# Tuning a minibinder against ribosomal protein eL18

The starting design was an 85-residue minibinder that laid one strand alongside a strand of its target, large ribosomal subunit protein eL18. All structures and binding effects described here were computed, not measured.

Target sequence: MKRTGSTNSHLRKLISLLKKQERPLWHAVAEELEGPSRKRPHVNLYKIDKYTNDGDIVVVPGKVLGIGKLSHKVTVIALDFSASALNKIRKSGSNALPLTEGINAINKGATVRLMKG

Starting binder sequence: GNLLPLSYDELKKYHGRKIMTPEGPFYIIVREGEKGKPYVMLEDKEDDAYLAVAQASYDPDKDALVFSLSEDGDVAITVPIKEVQ

Backbone model:
């Protein structure tokens, strides 16, 4: 809890960037990333598919895994993706973005979901 | 329109309270962000998932809370205050 320095400097820079954003969503993501890495969510595509509609944005402060598929076009923003997840997201016509790029990817008409596993 | 944006102080009494929607139950999460801005999400406890709320407002005509899910306001959840559990 009180220690955020157990991760690499790249992660610390990412957390700082997220805390500077105006959307409270990114502050919630930053808080999740400040916690222990073993507690970060691992979220499979079938679960993302269940909770999204076309045009939605889903944010995972952890890793996206490849079980299942996406049946709609969504933008998935996450800390990390398995190779299987990336391939399936691409095949569905959906977007996979790292958190650094995702902060600029939210259009004003999009509903955003945060999945914490 | 007639929607009145709610401050953190006005919203915090709803923290942890339950609303029912066509998608099922959600719990209101209210936190204070930087610059005193309220920070609102709707929690699905079953699946540890959250809807980000772009703006939480009061509709005096309906006596309801309005949780705008998109920044343009086109997607929102409206809950009469008497139905907040």
């Amino acid at each position: 809890m009180k220690r955020t320095g157990s991760t690499n400097s790249h992660l610390r820079k990412l957390i700082s960037l997220l805390k500077k954003q105006e959307r409270p969503l990114w502050h919630a993501v930053a808080e999740e990333l400040e916690g222990p890495s073993r507690k970060r969510p691992h979220v499979n595509l079938y679960k993302i598919d269940k909770y999204t509609n076309d045009g939605d944005i889903v944010v995972v402060p952890g890793k996206v895994l490849g079980i299942g598929k996406l049946s709609h076009k969504v933008t998935v923003i996450a800390l990390d993706f398995s190779a299987s997840a990336l391939n399936k997201i691409r095949k569905s016509g959906s977007n996979a973005l790292p958190l650094t790029e995702g902060i600029n990817a939210i259009n004003k008409g999009a509903t955003v979901r945060l999945m914490k596993g | 329109g007639n929607l009145l944006p709610l401050s953190y102080d006005e919203l915090k009494k709803y923290h942890g309270r339950k609303i029912m929607t066509p998608e099922g139950p959600f719990y209101i999460i209210v936190r204070e962000g930087e610059k005193g801005k309220p920070y609102v999400m709707l929690e699905d406890k079953e699946d540890d998932a959250y809807l980000a709320v772009a703006q939480a407002s009061y509709d005096p005509d309906k006596d309801a809370l309005v949780f705008s899910l998109s920044e343009d306001g086109d997607v929102a959840i409206t809950v009469p205050i008497k139905e907040v559990q």

Binder residues D48, Y50 and A52 formed backbone hydrogen bonds with target K116, L114 and V112. At one end of this pairing, binder D44 and D47 met target Y51 and K47; at the other, the binder's 69–72 loop lay against target K108, G109 and T111. Binder R31, Y39 and M41 faced the target helix carrying P24, A28 and E31.

Each candidate was built on the best design so far, the baseline, and compared with it.

## The paired strand and its flanking loops

D74S was predicted to strengthen binding greatly and became the baseline. The loop aspartate had made no steady target contact, and serine only grazed target G109, while binder Y50 lost a hydrogen bond to target K116. The contacts did not explain the gain, though shedding a charge near the interface may have helped.

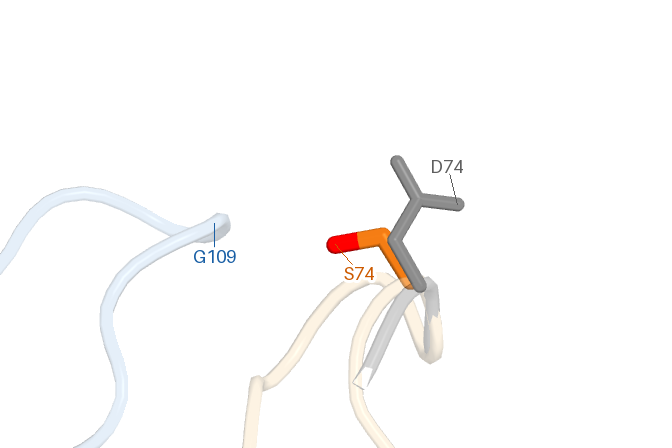
D74S near target G109, with the old side chain gray, the new one orange and target residues blue. Dashes in these pictures mark polar contacts in a single prediction; a bond that most other predictions lack is treated as absent in the text.

R31Y+Y50K ranked far lower and was dropped. Binder R31 had formed a salt bridge with target E31, and binder Y50 had rested against target L114 and K116. The candidate could not be placed reliably, so losing either the charge pair or the aromatic packing was only a possible cause.

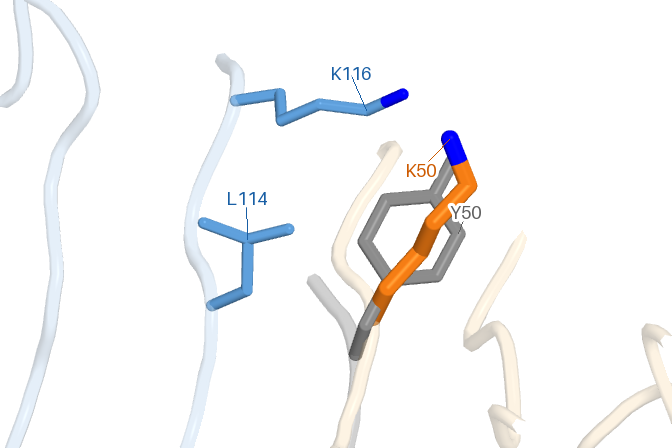
Y50K, overlaid on the baseline pose, with target L114 and K116.

S70V also underperformed badly in silico, leaving no trustworthy model of the complex. The loop serine had sat against target G109. Glycine lets neighbors approach its backbone closely, so a branched valine may not have fitted.

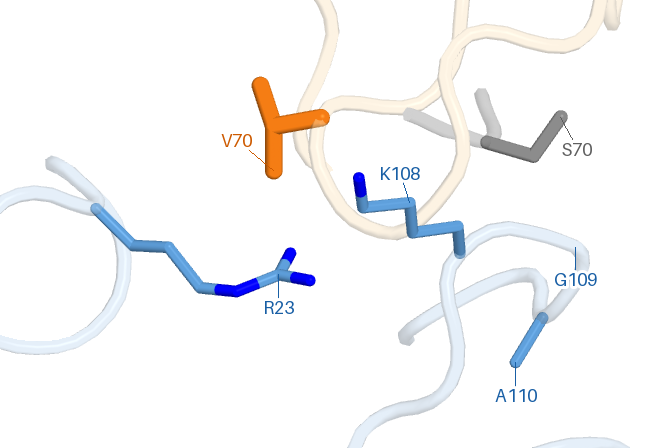
S70V, overlaid on the baseline pose, with target R23, K108, G109 and A110.

With D44M+D47W, predicted affinity fell sharply, and the baseline stood. Both aspartates had touched target Y51, and binder D47 had also hydrogen-bonded to it and formed salt bridges with target K47 and K50. Bulky hydrophobic groups may have suited this polar patch poorly, but the binding geometry was uncertain and neither mutation was tested alone.

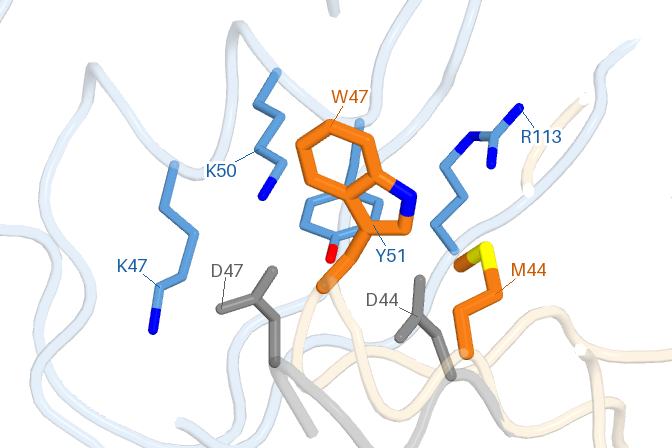
D44M+D47W, overlaid on the baseline pose, with target K47, K50, Y51 and R113.

## The sheet facing the target helix

M41L+D47K came out ahead in the prediction, and both mutations were kept. On the binder's third strand, M41 had contacted target L114, whereas leucine met target A28. The new lysine lay against target Y51 without the aspartate's salt bridges, and binder Y39 gained a hydrogen bond to target E31. A better fit against the helix may have outweighed the lost charge pairs, though the credit could not be divided.

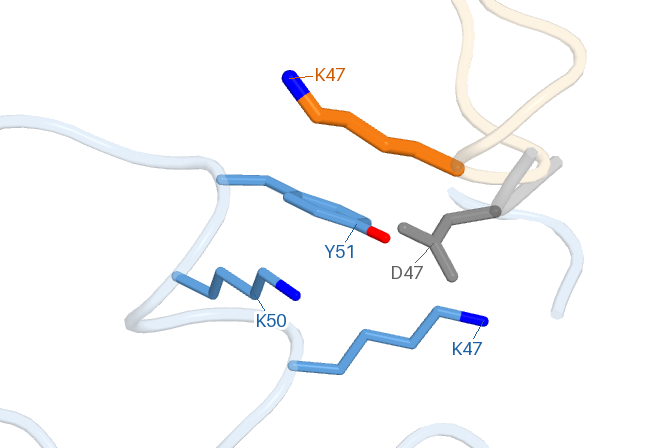
D47K beside target K47, K50 and Y51.

K37M left the ranking essentially unchanged and was not adopted. Methionine reached target P24 and H27, where lysine had found no steady partner, but binder E34 lost contact with target H27 and binder Y50 lost a hydrogen bond to target K116. These changes may have cancelled out.

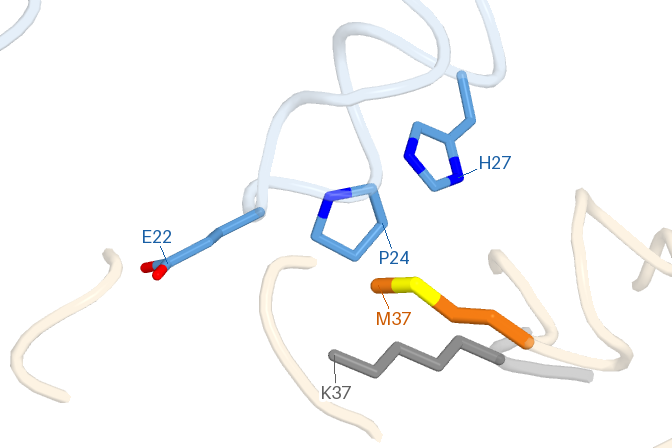
K37M beside target E22, P24 and H27.

Y39F+E71L was predicted to weaken binding and was discarded. Phenylalanine stayed against target P24 and A28 but lost H27 and, lacking a hydroxyl, the hydrogen bond to target E31. Leucine preserved the loop's contacts with target R23 and K108. This pointed toward the missing hydroxyl without isolating it.

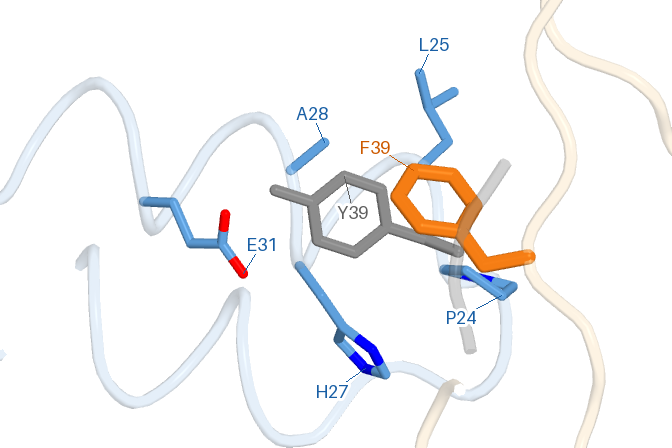
Y39F beside target P24, L25, H27, A28 and E31.

## Around the start of the paired strand

D48F+D72S ranked far below the baseline. Both positions kept their backbone hydrogen bonds, to target K116 and K108 respectively, and serine added another bond to the latter's backbone. Phenylalanine gained nothing, while packing against target L25, A28 and T111 disappeared elsewhere, suggesting a wider loosening of the fit.

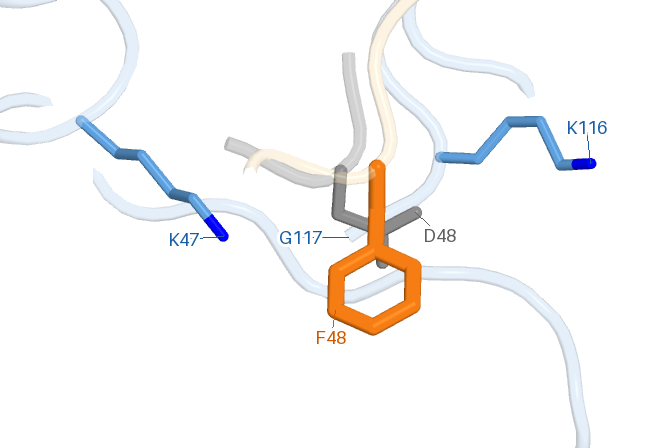
D48F beside target K47, K116 and G117.

K47F+V75L came out behind in the prediction and was set aside. Phenylalanine touched target K50 as well as Y51, but leucine only brushed target T111, where valine had packed. The ring's extra reach was evidently not enough to make the pair favorable.

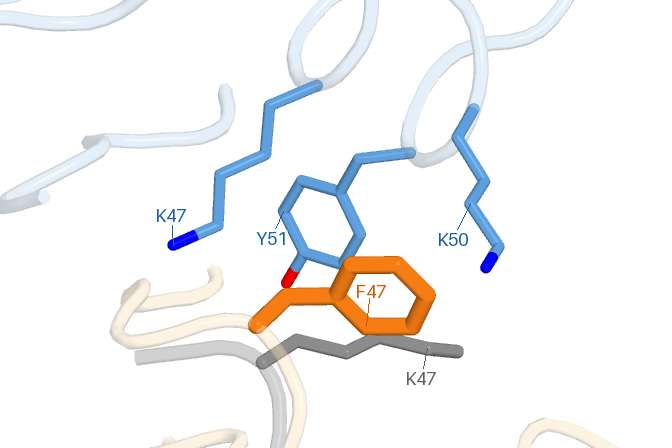
Binder K47F beside target K47, K50 and Y51.

A49V raised predicted affinity and joined the baseline. Alanine, on the paired strand, had reached only target M115; valine also reached target Y51 and R113. Its branched side chain suits strands and probably filled spare room, outweighing the hydrogen bonds to target K116 that binder D48 and Y50 lost.

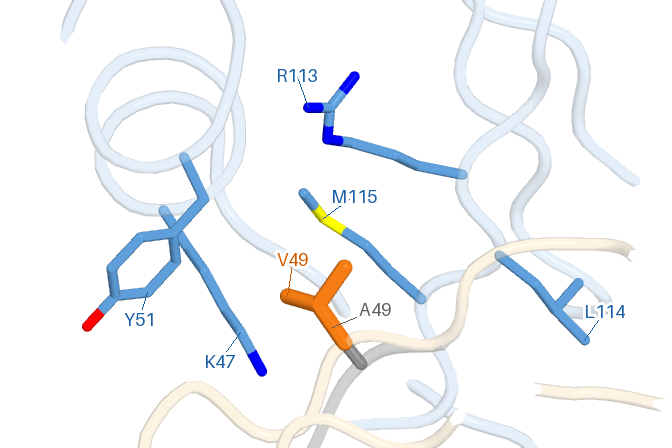
A49V among target K47, Y51, R113, L114 and M115.

K47W underperformed this new baseline in silico, so lysine stayed. Tryptophan retained the contact with target Y51, added target K50 and made a backbone hydrogen bond to target K47. However, binder V49 lost touch with target R113, so the large ring may have disturbed more useful packing nearby.

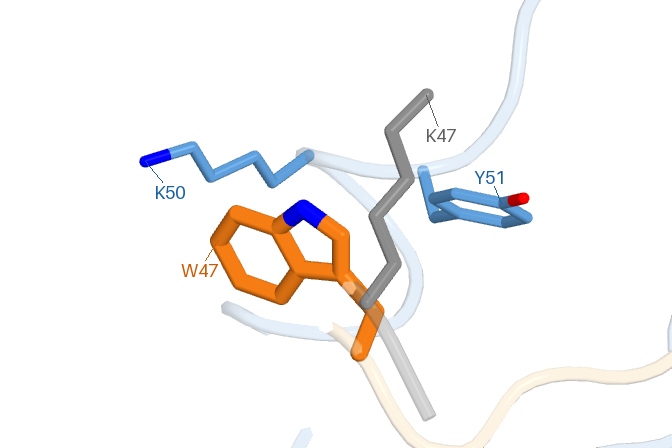
Binder K47W beside target K50 and Y51.

## The rim and center of the sheet

P38L+D48Q ranked lower and was not kept. Leucine, like proline, merely skimmed target P24. Glutamine restored the backbone bond to target K116 and lay against G117, both of which aspartate had only grazed. Packing on target H27, T111 and L114 was lost elsewhere, perhaps reflecting the removal of proline's rigidity or of a negative charge near target lysines.

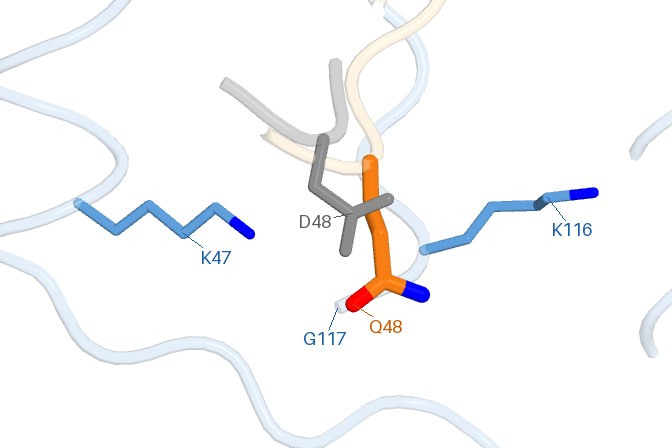
D48Q beside target K47, K116 and G117.

Predicted affinity also fell with E34D. The binder's glutamate had spanned target K19 and H27; aspartate formed a salt bridge with the former but no longer reached the latter. Since the charge was unchanged, length seemed to matter, and glutamate was retained.

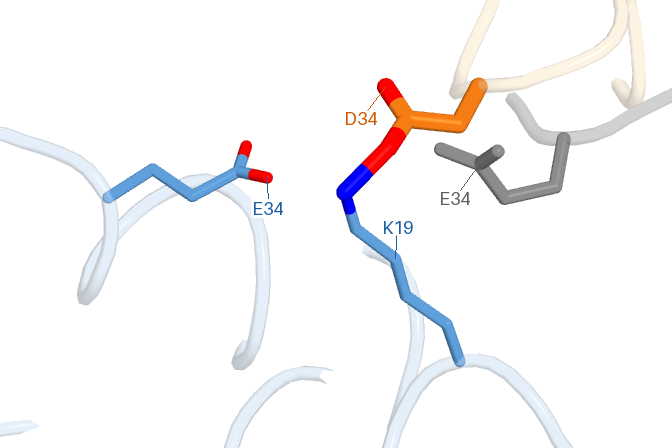
Binder E34D with target K19 and E34, the old binder overlaid on the new pose.

L41V was predicted to weaken binding severely. In the baseline, leucine bridged target A28 and L114, linking helix and strand. The shorter valine held neither, and binder A52 lost its packing against target V112, consistent with an underfilled hydrophobic center.

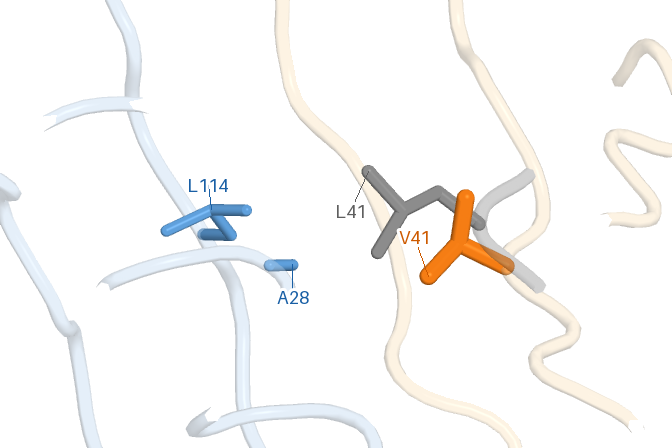
L41V beside target A28 and L114.

L41F+V75I likewise came out far behind in the prediction. Phenylalanine added target L25 to leucine's contacts, while isoleucine loosened the packing on target T111. Binder E34 lost target K19 and H27, and binder Y39 lost its hydrogen bond to target E31. The ring may have wedged the sheet away from the helix, although V75I could have contributed. Neither mutation was kept.

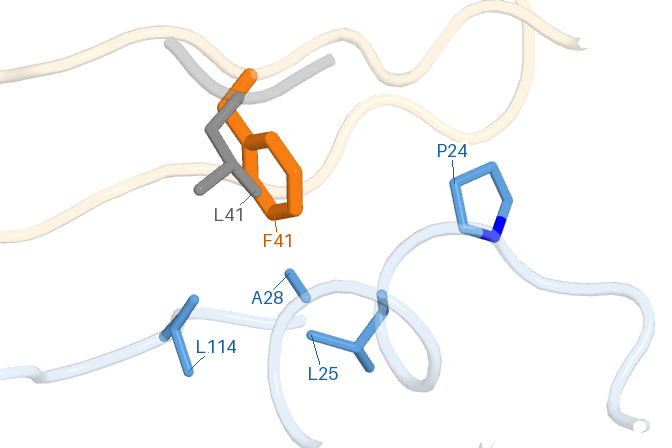
L41F among target P24, L25, A28 and L114.

F26H+K37M outperformed the baseline in silico and replaced it. Position 26 had no steady target contact before or after, and methionine only brushed target E22 and H27, where lysine had brushed E22. Elsewhere, binder E23 gained a salt bridge with target R113, and binder D48 a backbone hydrogen bond to target K47. That salt bridge had also appeared in lower-ranked candidates, and K37M alone had been neutral on an earlier baseline, so the cause remained unclear.

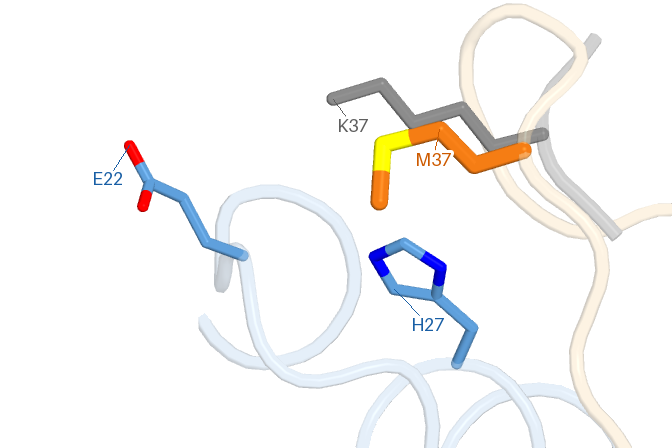
K37M beside target E22 and H27.

## What the predictions favored

The best design carried F26H+K37M+M41L+D47K+A49V+D74S. It ranked far above the start, with a confidently modelled interface.

Final binder sequence: GNLLPLSYDELKKYHGRKIMTPEGPHYIIVREGEKGMPYVLLEDKEKDVYLAVAQASYDPDKDALVFSLSEDGSVAITVPIKEVQ

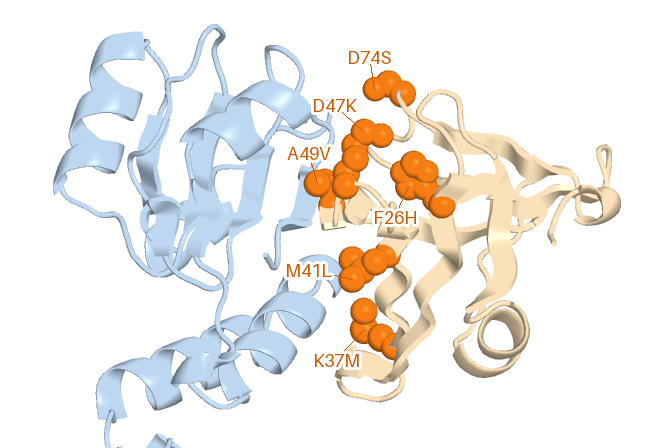
The final complex, with the target pale blue, the binder pale orange and side chains that differ from the start as orange spheres.

The predictions favored strand pairing between binder Y50 and A52 and target L114 and V112, supported by medium-sized hydrophobic side chains: valine at binder position 49, against target Y51, R113 and M115, and leucine at 41, near target A28 and L114. Along the target helices, they favored binder R31 and Y39 as polar partners for target E31, and a glutamate at 34 long enough to span target K19 and H27. Near target G109, they preferred small serines at binder positions 70 and 74, with the backbones of binder E71 and D72 holding target K108.

They disfavored shortening binder residues 34 or 41, valine at 70 and tryptophan at 47. Phenylalanine at 39, 41, 47 or 48 and larger side chains at 75 also ranked lower, though only alongside other mutations. Bulk that added a local contact often came with losses elsewhere, so the predictions rewarded side chains that fitted the available space.